Designing a minibinder against an archaeal DsrH-like protein

The target was a DsrH-like protein from Archaea, possibly a single domain of it. Its binding site spanned helices and strands, with hydrophobic side chains bordered by charged ones. All structures and binding outcomes here came from computation, and none was measured.

Target sequence: MNGGELLDDSENTTRDVFLLTKPPKSDRAKICLRLAALSKNAILYLAGDGVYNLLGDAIEALPSARIFACKEDLEARGVQPGRIAETHCDFYDILVEEMMLDGNRIYTF

Starting binder, 88 residues: GKEEKYTIPEDELTLENFNKFRKGKNSFELDGKLKYVKKFSKEDRKKLKELLKSGNYEKVENFFNVKRDSSGKLVAKALSFEEYLKKQ

Structure prediction before any mutation:
């Protein structure tokens, strides 16, 4: 049986999932972004007032993390996602599935 | 309180402290089997989606920050990273 060698790669699919809902002036946003920058397998979801973090420079310190932003929240607040954030009409479906994957660690801010 | 309005010192926002926290207990990984004492149902997924869409983020946080026993009864609340560092 020769198909079992990829089990070590399953640990690299475990993610630190960061949900950020607070604006950039908050201590929670500062902490969230610093922890995401320290994580080697981070994904960052911006919802609510968290989308305002796209207006600051701190989020650019996350070169390896994928960043998703809620399209409805962006539009409600007049924030453009730029090139660094993915937007999807299925944002909440994507987020819920990510938060509920076995092994993922969930950090809400 | 659980989260006093204080700034965490910059020297405590380190990879070492975050790794200790990740191994500790905040993600309900006390032994790797307690992440979700109860498997999430289709109704749990629907509820979480409704909370997220309504902007009820306090309840979203509580959705993941609690620990339940095998019968589903609430037995603990997980610490945030800020709370973890404060209680060192």

The starting binder was the first working design. Each candidate added mutations to the working design and was compared with it.

1. With L52R/E82R, the binder likely ranked far below the working design. Binder L52, in helix 2, had packed against target Y92 and L95, while E82, in helix 3, had formed a salt bridge with target R28. The candidate had no reliable pose. Putting a charge on a hydrophobic patch and an arginine opposite another arginine could each have been costly.

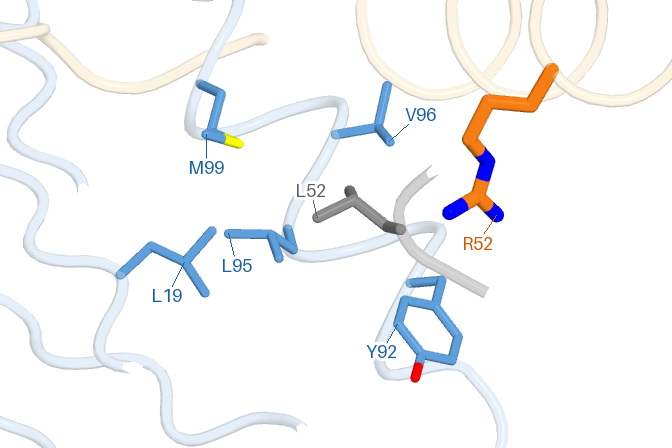
L52R laid onto the earlier pose near target Y92, L95 and V96, with the old side chain gray, the new one orange and target residues blue. Only one of the repeated predictions is pictured each time, with dashes for its possible hydrogen bonds; the text counts only contacts that most of the models share.

2. In comparison to the working design, the binder carrying L15Q/N26L/L48G/N65Y showed a large predicted loss of affinity. Binder L15, in helix 1, had rested on target L38, and L48, in helix 2, on target V96, M99 and M100. N26 and N65 had lacked steady partners. No dependable pose emerged, perhaps because glutamine is polar and glycine both removes packing and destabilizes helices.

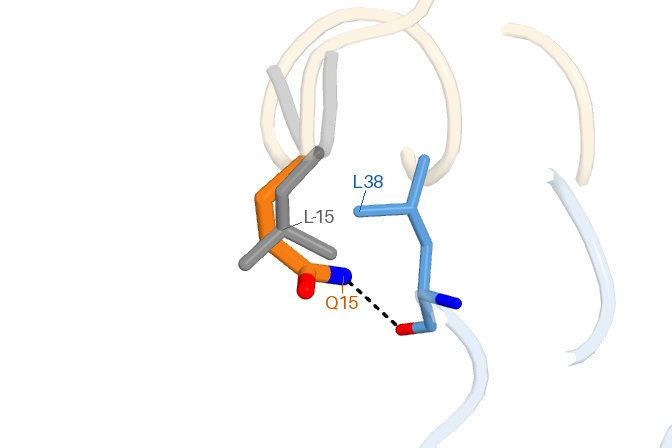
L15Q beside target L38.

3. V60L/F64L was predicted to reduce affinity. Binder V60, in a loop, had only grazed target L19, M99 and T108, whereas F64, in strand 4, had packed against target M99 and I106. The new pose was uncertain. Both replacements stayed hydrophobic, suggesting that shape mattered too.

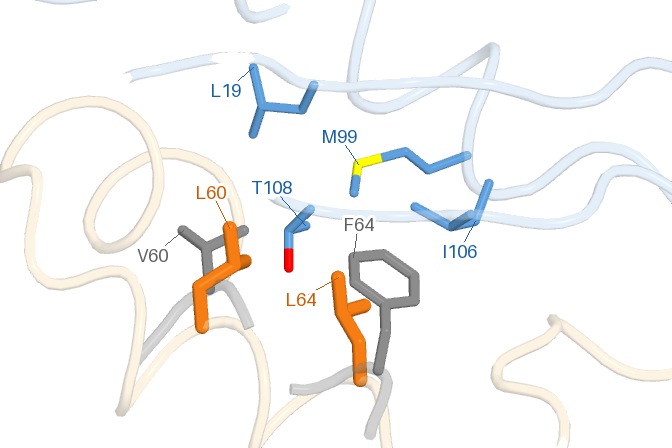
F64L and V60L with target L19, M99, I106 and T108.

4. Binding was modelled for T7Y/E61D, which hurt it greatly. Binder T7, in strand 1, had brushed target D27, and the loop residue E61 had paired with target R28. The candidate could not be placed with confidence. Aspartate keeps the charge but has less reach, and tyrosine adds considerable bulk, so either might have been responsible.

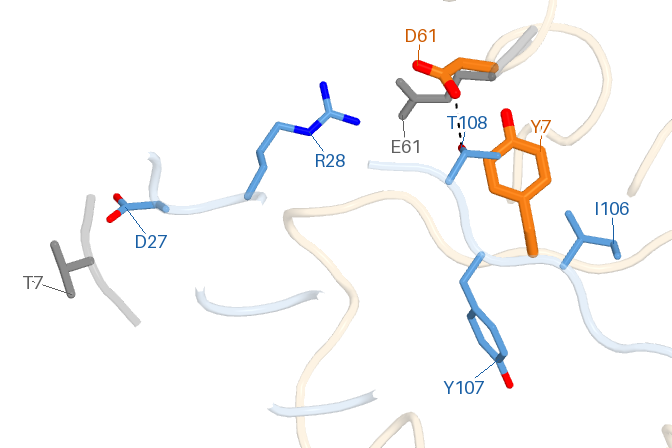
E61D and T7Y with target D27, R28, Y107 and T108.

5. Owing to T7H/R22V/F40V/E61N, the modelled complex weakened sharply and had no trustworthy pose. In the binder's loops, R22 had lain against target Y107 and the like-charged R105, and F40 against target M100. Any relief of repulsion may have been outweighed by the smaller valines, the loss of E61's charge or the histidine near target D27.

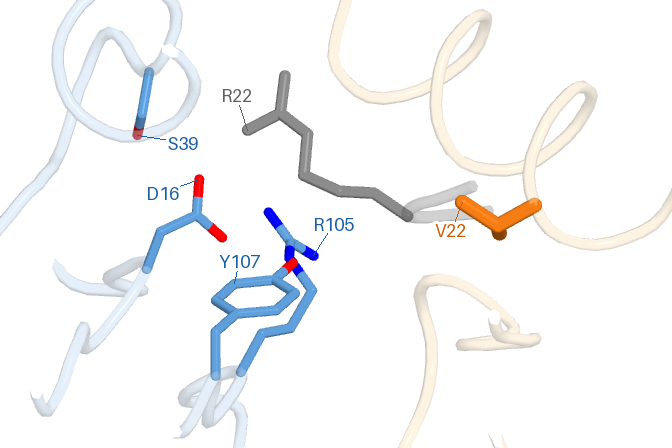
R22V laid onto the earlier pose near target R105 and Y107.

6. With K53F/E82Y, the binder likely ranked below the working design. In helix 2, binder F53 packed on target Y92 as the lysine had. Binder Y82 traded the salt bridge with target R28 for a hydrogen bond and packed against target R28, I31 and F109. The pose shifted, and binder Y57 lost its hold on target A47 and G48. The added aromatic packing apparently did not repay these changes.

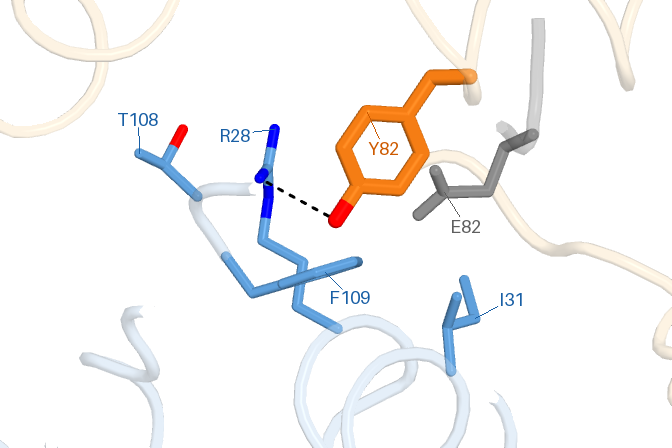
E82Y with target R28, I31 and F109.

7. In comparison to the working design, the binder carrying N26Y/K49N/E61Y/F81W showed a predicted loss of affinity. Binder K49, in helix 2, had bridged to target D93 and packed on target Y92 and V96, but asparagine merely grazed V96. Binder W81, in helix 3, lost the phenylalanine's packing on target I31 and L35, and neither new tyrosine found a steady partner. In the shifted pose, binder E61 and E82 no longer supplied salt bridges to target R28, another plausible cost.

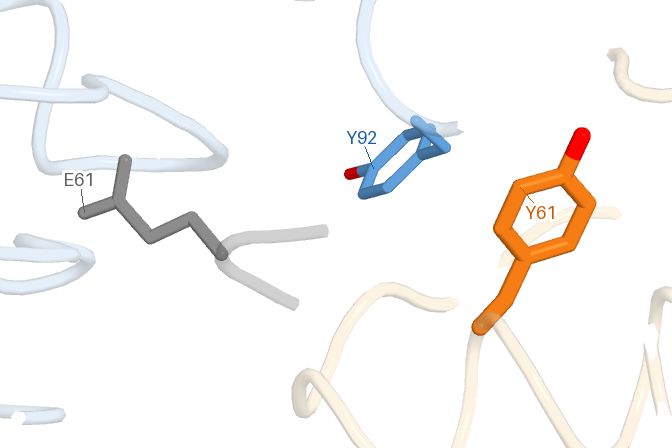
E61Y with target Y92, the old binder laid onto the new pose.

8. E10Q/F18E was predicted to reduce affinity, and its pose was unresolved. The binder loop residue E10 had formed a salt bridge with target R34, and binder F18, in helix 1, had packed on target L35 and Y107. Glutamine removed a paired charge while glutamate introduced one on a nonpolar surface, and both may have contributed.

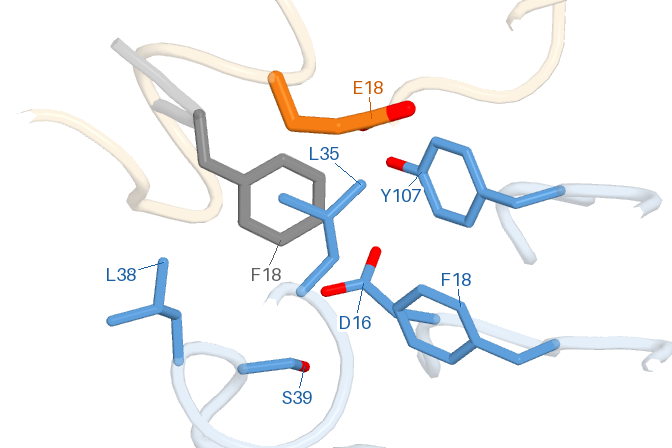
Binder F18E laid onto the earlier pose near target L35, L38 and Y107.

9. Binding was modelled for F21R/D44L/E61D/F64N, which hurt it severely. Binder F21, in helix 1, had made no steady target contact, and D44, in helix 2, had just reached target M100. No reliable pose was found. The polar N64 probably suited target M99 and I106 poorly, although the shorter acid at 61 or a disturbed binder fold could also explain the result.

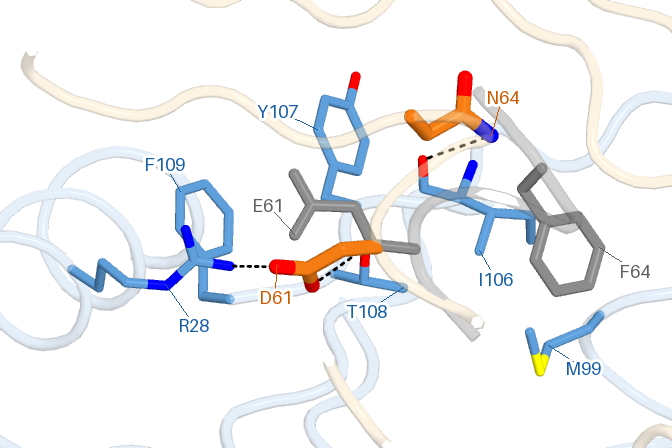
E61D and F64N with target R28, M99 and I106.

10. Owing to F18Y/L52E, the modelled complex weakened greatly, leaving its pose in doubt. Tyrosine added a hydroxyl to the ring that had met target L35 and Y107, and glutamate brought a charge toward target Y92 and L95. Burying polar groups costs their contact with water, which may explain why candidates with either charge at binder position 52 fared badly.

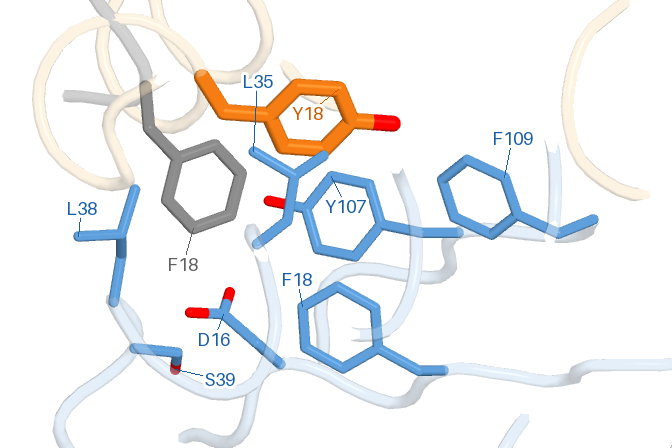
Binder F18Y laid onto the earlier pose near target L35, Y107 and F109.

11. With E3V/N56Q/Y57S/K77I, the binder likely ranked above the working design. Only position 57, in a binder loop, had steady target contacts. Serine gave up the tyrosine's contacts with target A47 and G48 but still packed on target T21 and now hydrogen-bonded to it. The pose shifted: binder E10 packed against target R34 and N26 bonded to the backbone of target N104, while binder I8 left target I31 and R45 left target V96 and E97. The smaller residue may have allowed a better seating, though its effect was not isolated. This candidate became the working design.

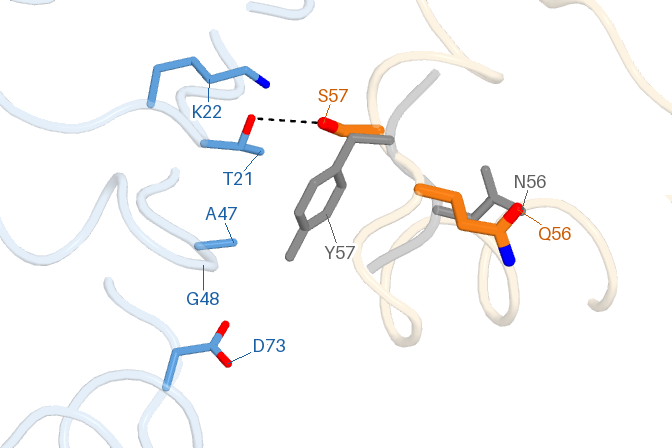
Y57S and N56Q with target T21, K22, A47 and G48.

12. In comparison to the working design, the binder carrying L15E/L52F showed a large predicted loss of affinity. Binder L15 had by now nestled among target L35, L38, S39 and Y107, and L52 against target Y92, L95 and M99. The candidate lacked a dependable pose. Glutamate probably suited the first pocket poorly, and phenylalanine, though hydrophobic, may have been too bulky for the second.

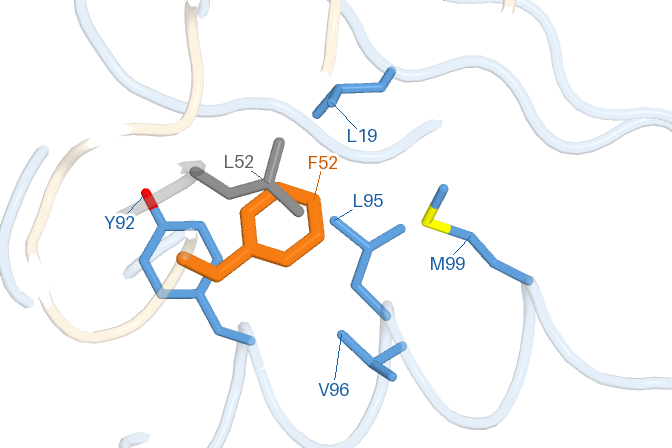
L52F with target Y92, L95 and M99.

13. N65E/A76L was predicted to enhance affinity. Binder A76, in strand 5, had made no steady contact, whereas the longer leucine packed on target I31. In strand 4, N65 had grazed target R28, and glutamate had no steady partner. Covering the hydrophobic I31 was the likelier source of the gain, although neither mutation was tried alone. Both were carried into the working design.

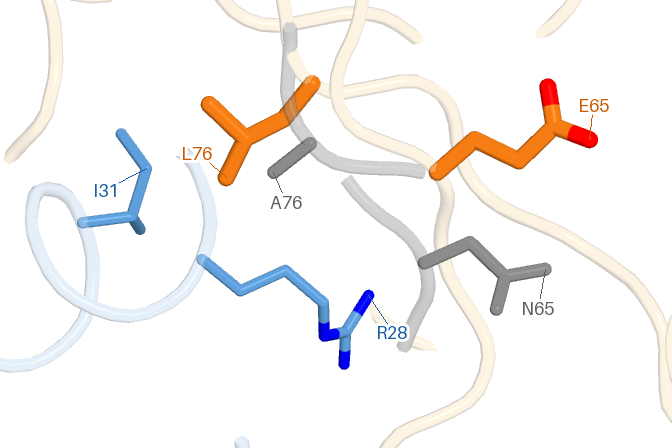
A76L and N65E with target R28 and I31.

14. Binding was modelled for V37A/E61A, which hurt it. In a binder loop, V37 had packed on target M100 and I106, but alanine reached only M100. Binder E61 had formed salt bridges with target K22 and R28, while A61 offered just a backbone hydrogen bond to target T108. Packing gained elsewhere, including binder F18 on target F109, apparently did not compensate.

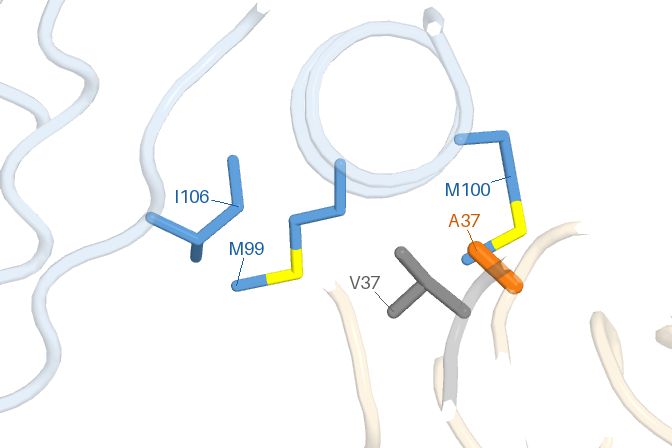
V37A with target M99, M100 and I106.

15. Owing to L15M/R22M/V60S/L76Q, the modelled complex weakened markedly and could not be posed reliably. Binder R22 had hydrogen-bonded to the backbone of target I106, which methionine's side chain cannot do, and glutamine made the contact with target I31 polar. Methionine also changed the shape offered to the pocket around target L38. Binder V60 had bonded to target T108 through its backbone, so the effect of serine was unclear.

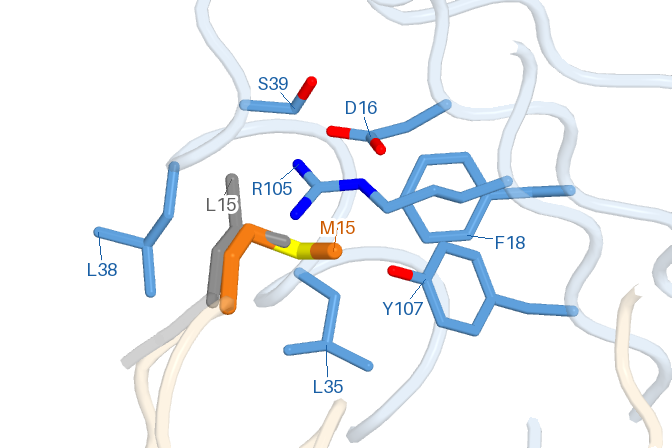
L15M with target L35, L38, S39 and Y107.

16. With E10L/N62P, the binder likely ranked below the working design. Binder L10 packed on target I31 and R34 and made a backbone hydrogen bond to R34, but the salt bridge was gone. The binder loop residue N62 had packed on target Y107 and bonded to target T108 through both backbone and side chain, whereas proline only brushed target R28 and T108. Proline has no backbone NH or polar side chain, which probably explains that lost network.

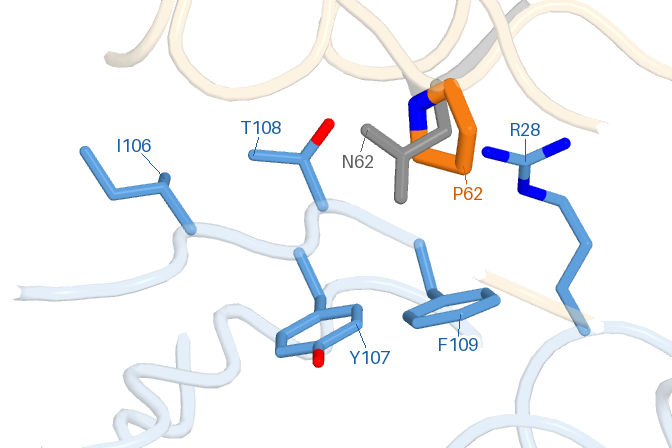
N62P with target R28, Y107 and T108.

17. In comparison to the working design, the binder carrying E10N/F28W/K49R/E61V showed a large predicted loss of affinity. Binder R49 kept the salt bridge to target D93, but N10 and V61 retained only backbone hydrogen bonds, losing the bridges to target R34, K22 and R28. In strand 2, binder W28 kept the phenylalanine's contact with target M99 but exchanged I106 and T108 for M100. A new bridge from binder E58 to target K22 seemingly could not offset these losses.

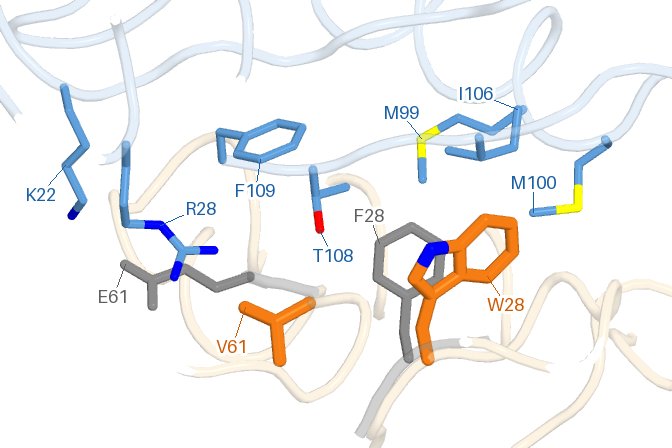
F28W and E61V with target K22, R28, M99, M100 and I106.

The best design was candidate 13, carrying E3V/N56Q/Y57S/N65E/A76L/K77I. It was predicted to bind far better than the starting binder, with a confidently modelled interface.

Final sequence: GKVEKYTIPEDELTLENFNKFRKGKNSFELDGKLKYVKKFSKEDRKKLKELLKSGQSEKVENFFEVKRDSSGKLVLIALSFEEYLKKQ

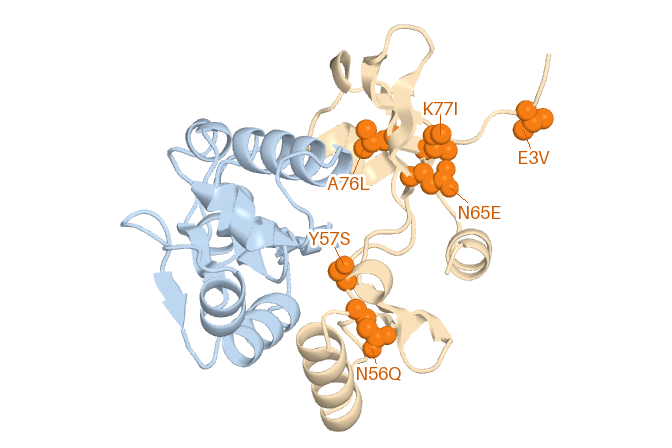
The final complex, with the target pale blue, the binder pale orange and side chains that differ from the start as orange spheres.

Because mutations always came in groups, the preferences at single positions remained inferences. The predictions favored well-fitted hydrophobic side chains over the target's nonpolar patches. Binder L13, L15 and F18 covered the area around target L35, with L15 and F18 also meeting Y107, and binder V66, L74 and L76 covered target I31. Binder F28, V37 and F40 lay over target M99, M100 and I106, while L48 and L52 met target Y92, L95 and V96. Binder F64 had come to rest on target R28 and F109.

Around these patches, the predictions favored complementary charges: glutamate at binder 10 for target R34, glutamate at 61 for target K22 and R28, and a basic residue at 49 for target D93. They also favored hydrogen bonds from binder R22, N26 and N62 to the target's C-terminal stretch from N104 to T108, and a small polar residue at binder 57 beside target T21 and K22.

The predictions disfavored candidates that put polar or charged groups at binder 15, 18, 52, 64 or 76, shortened or neutralized E61, or placed proline at 62. Even conservative hydrophobic swaps appeared in poorer candidates, and the extra bulk that accompanied a predicted gain at the interface was leucine at 76, where the old side chain had not reached the target.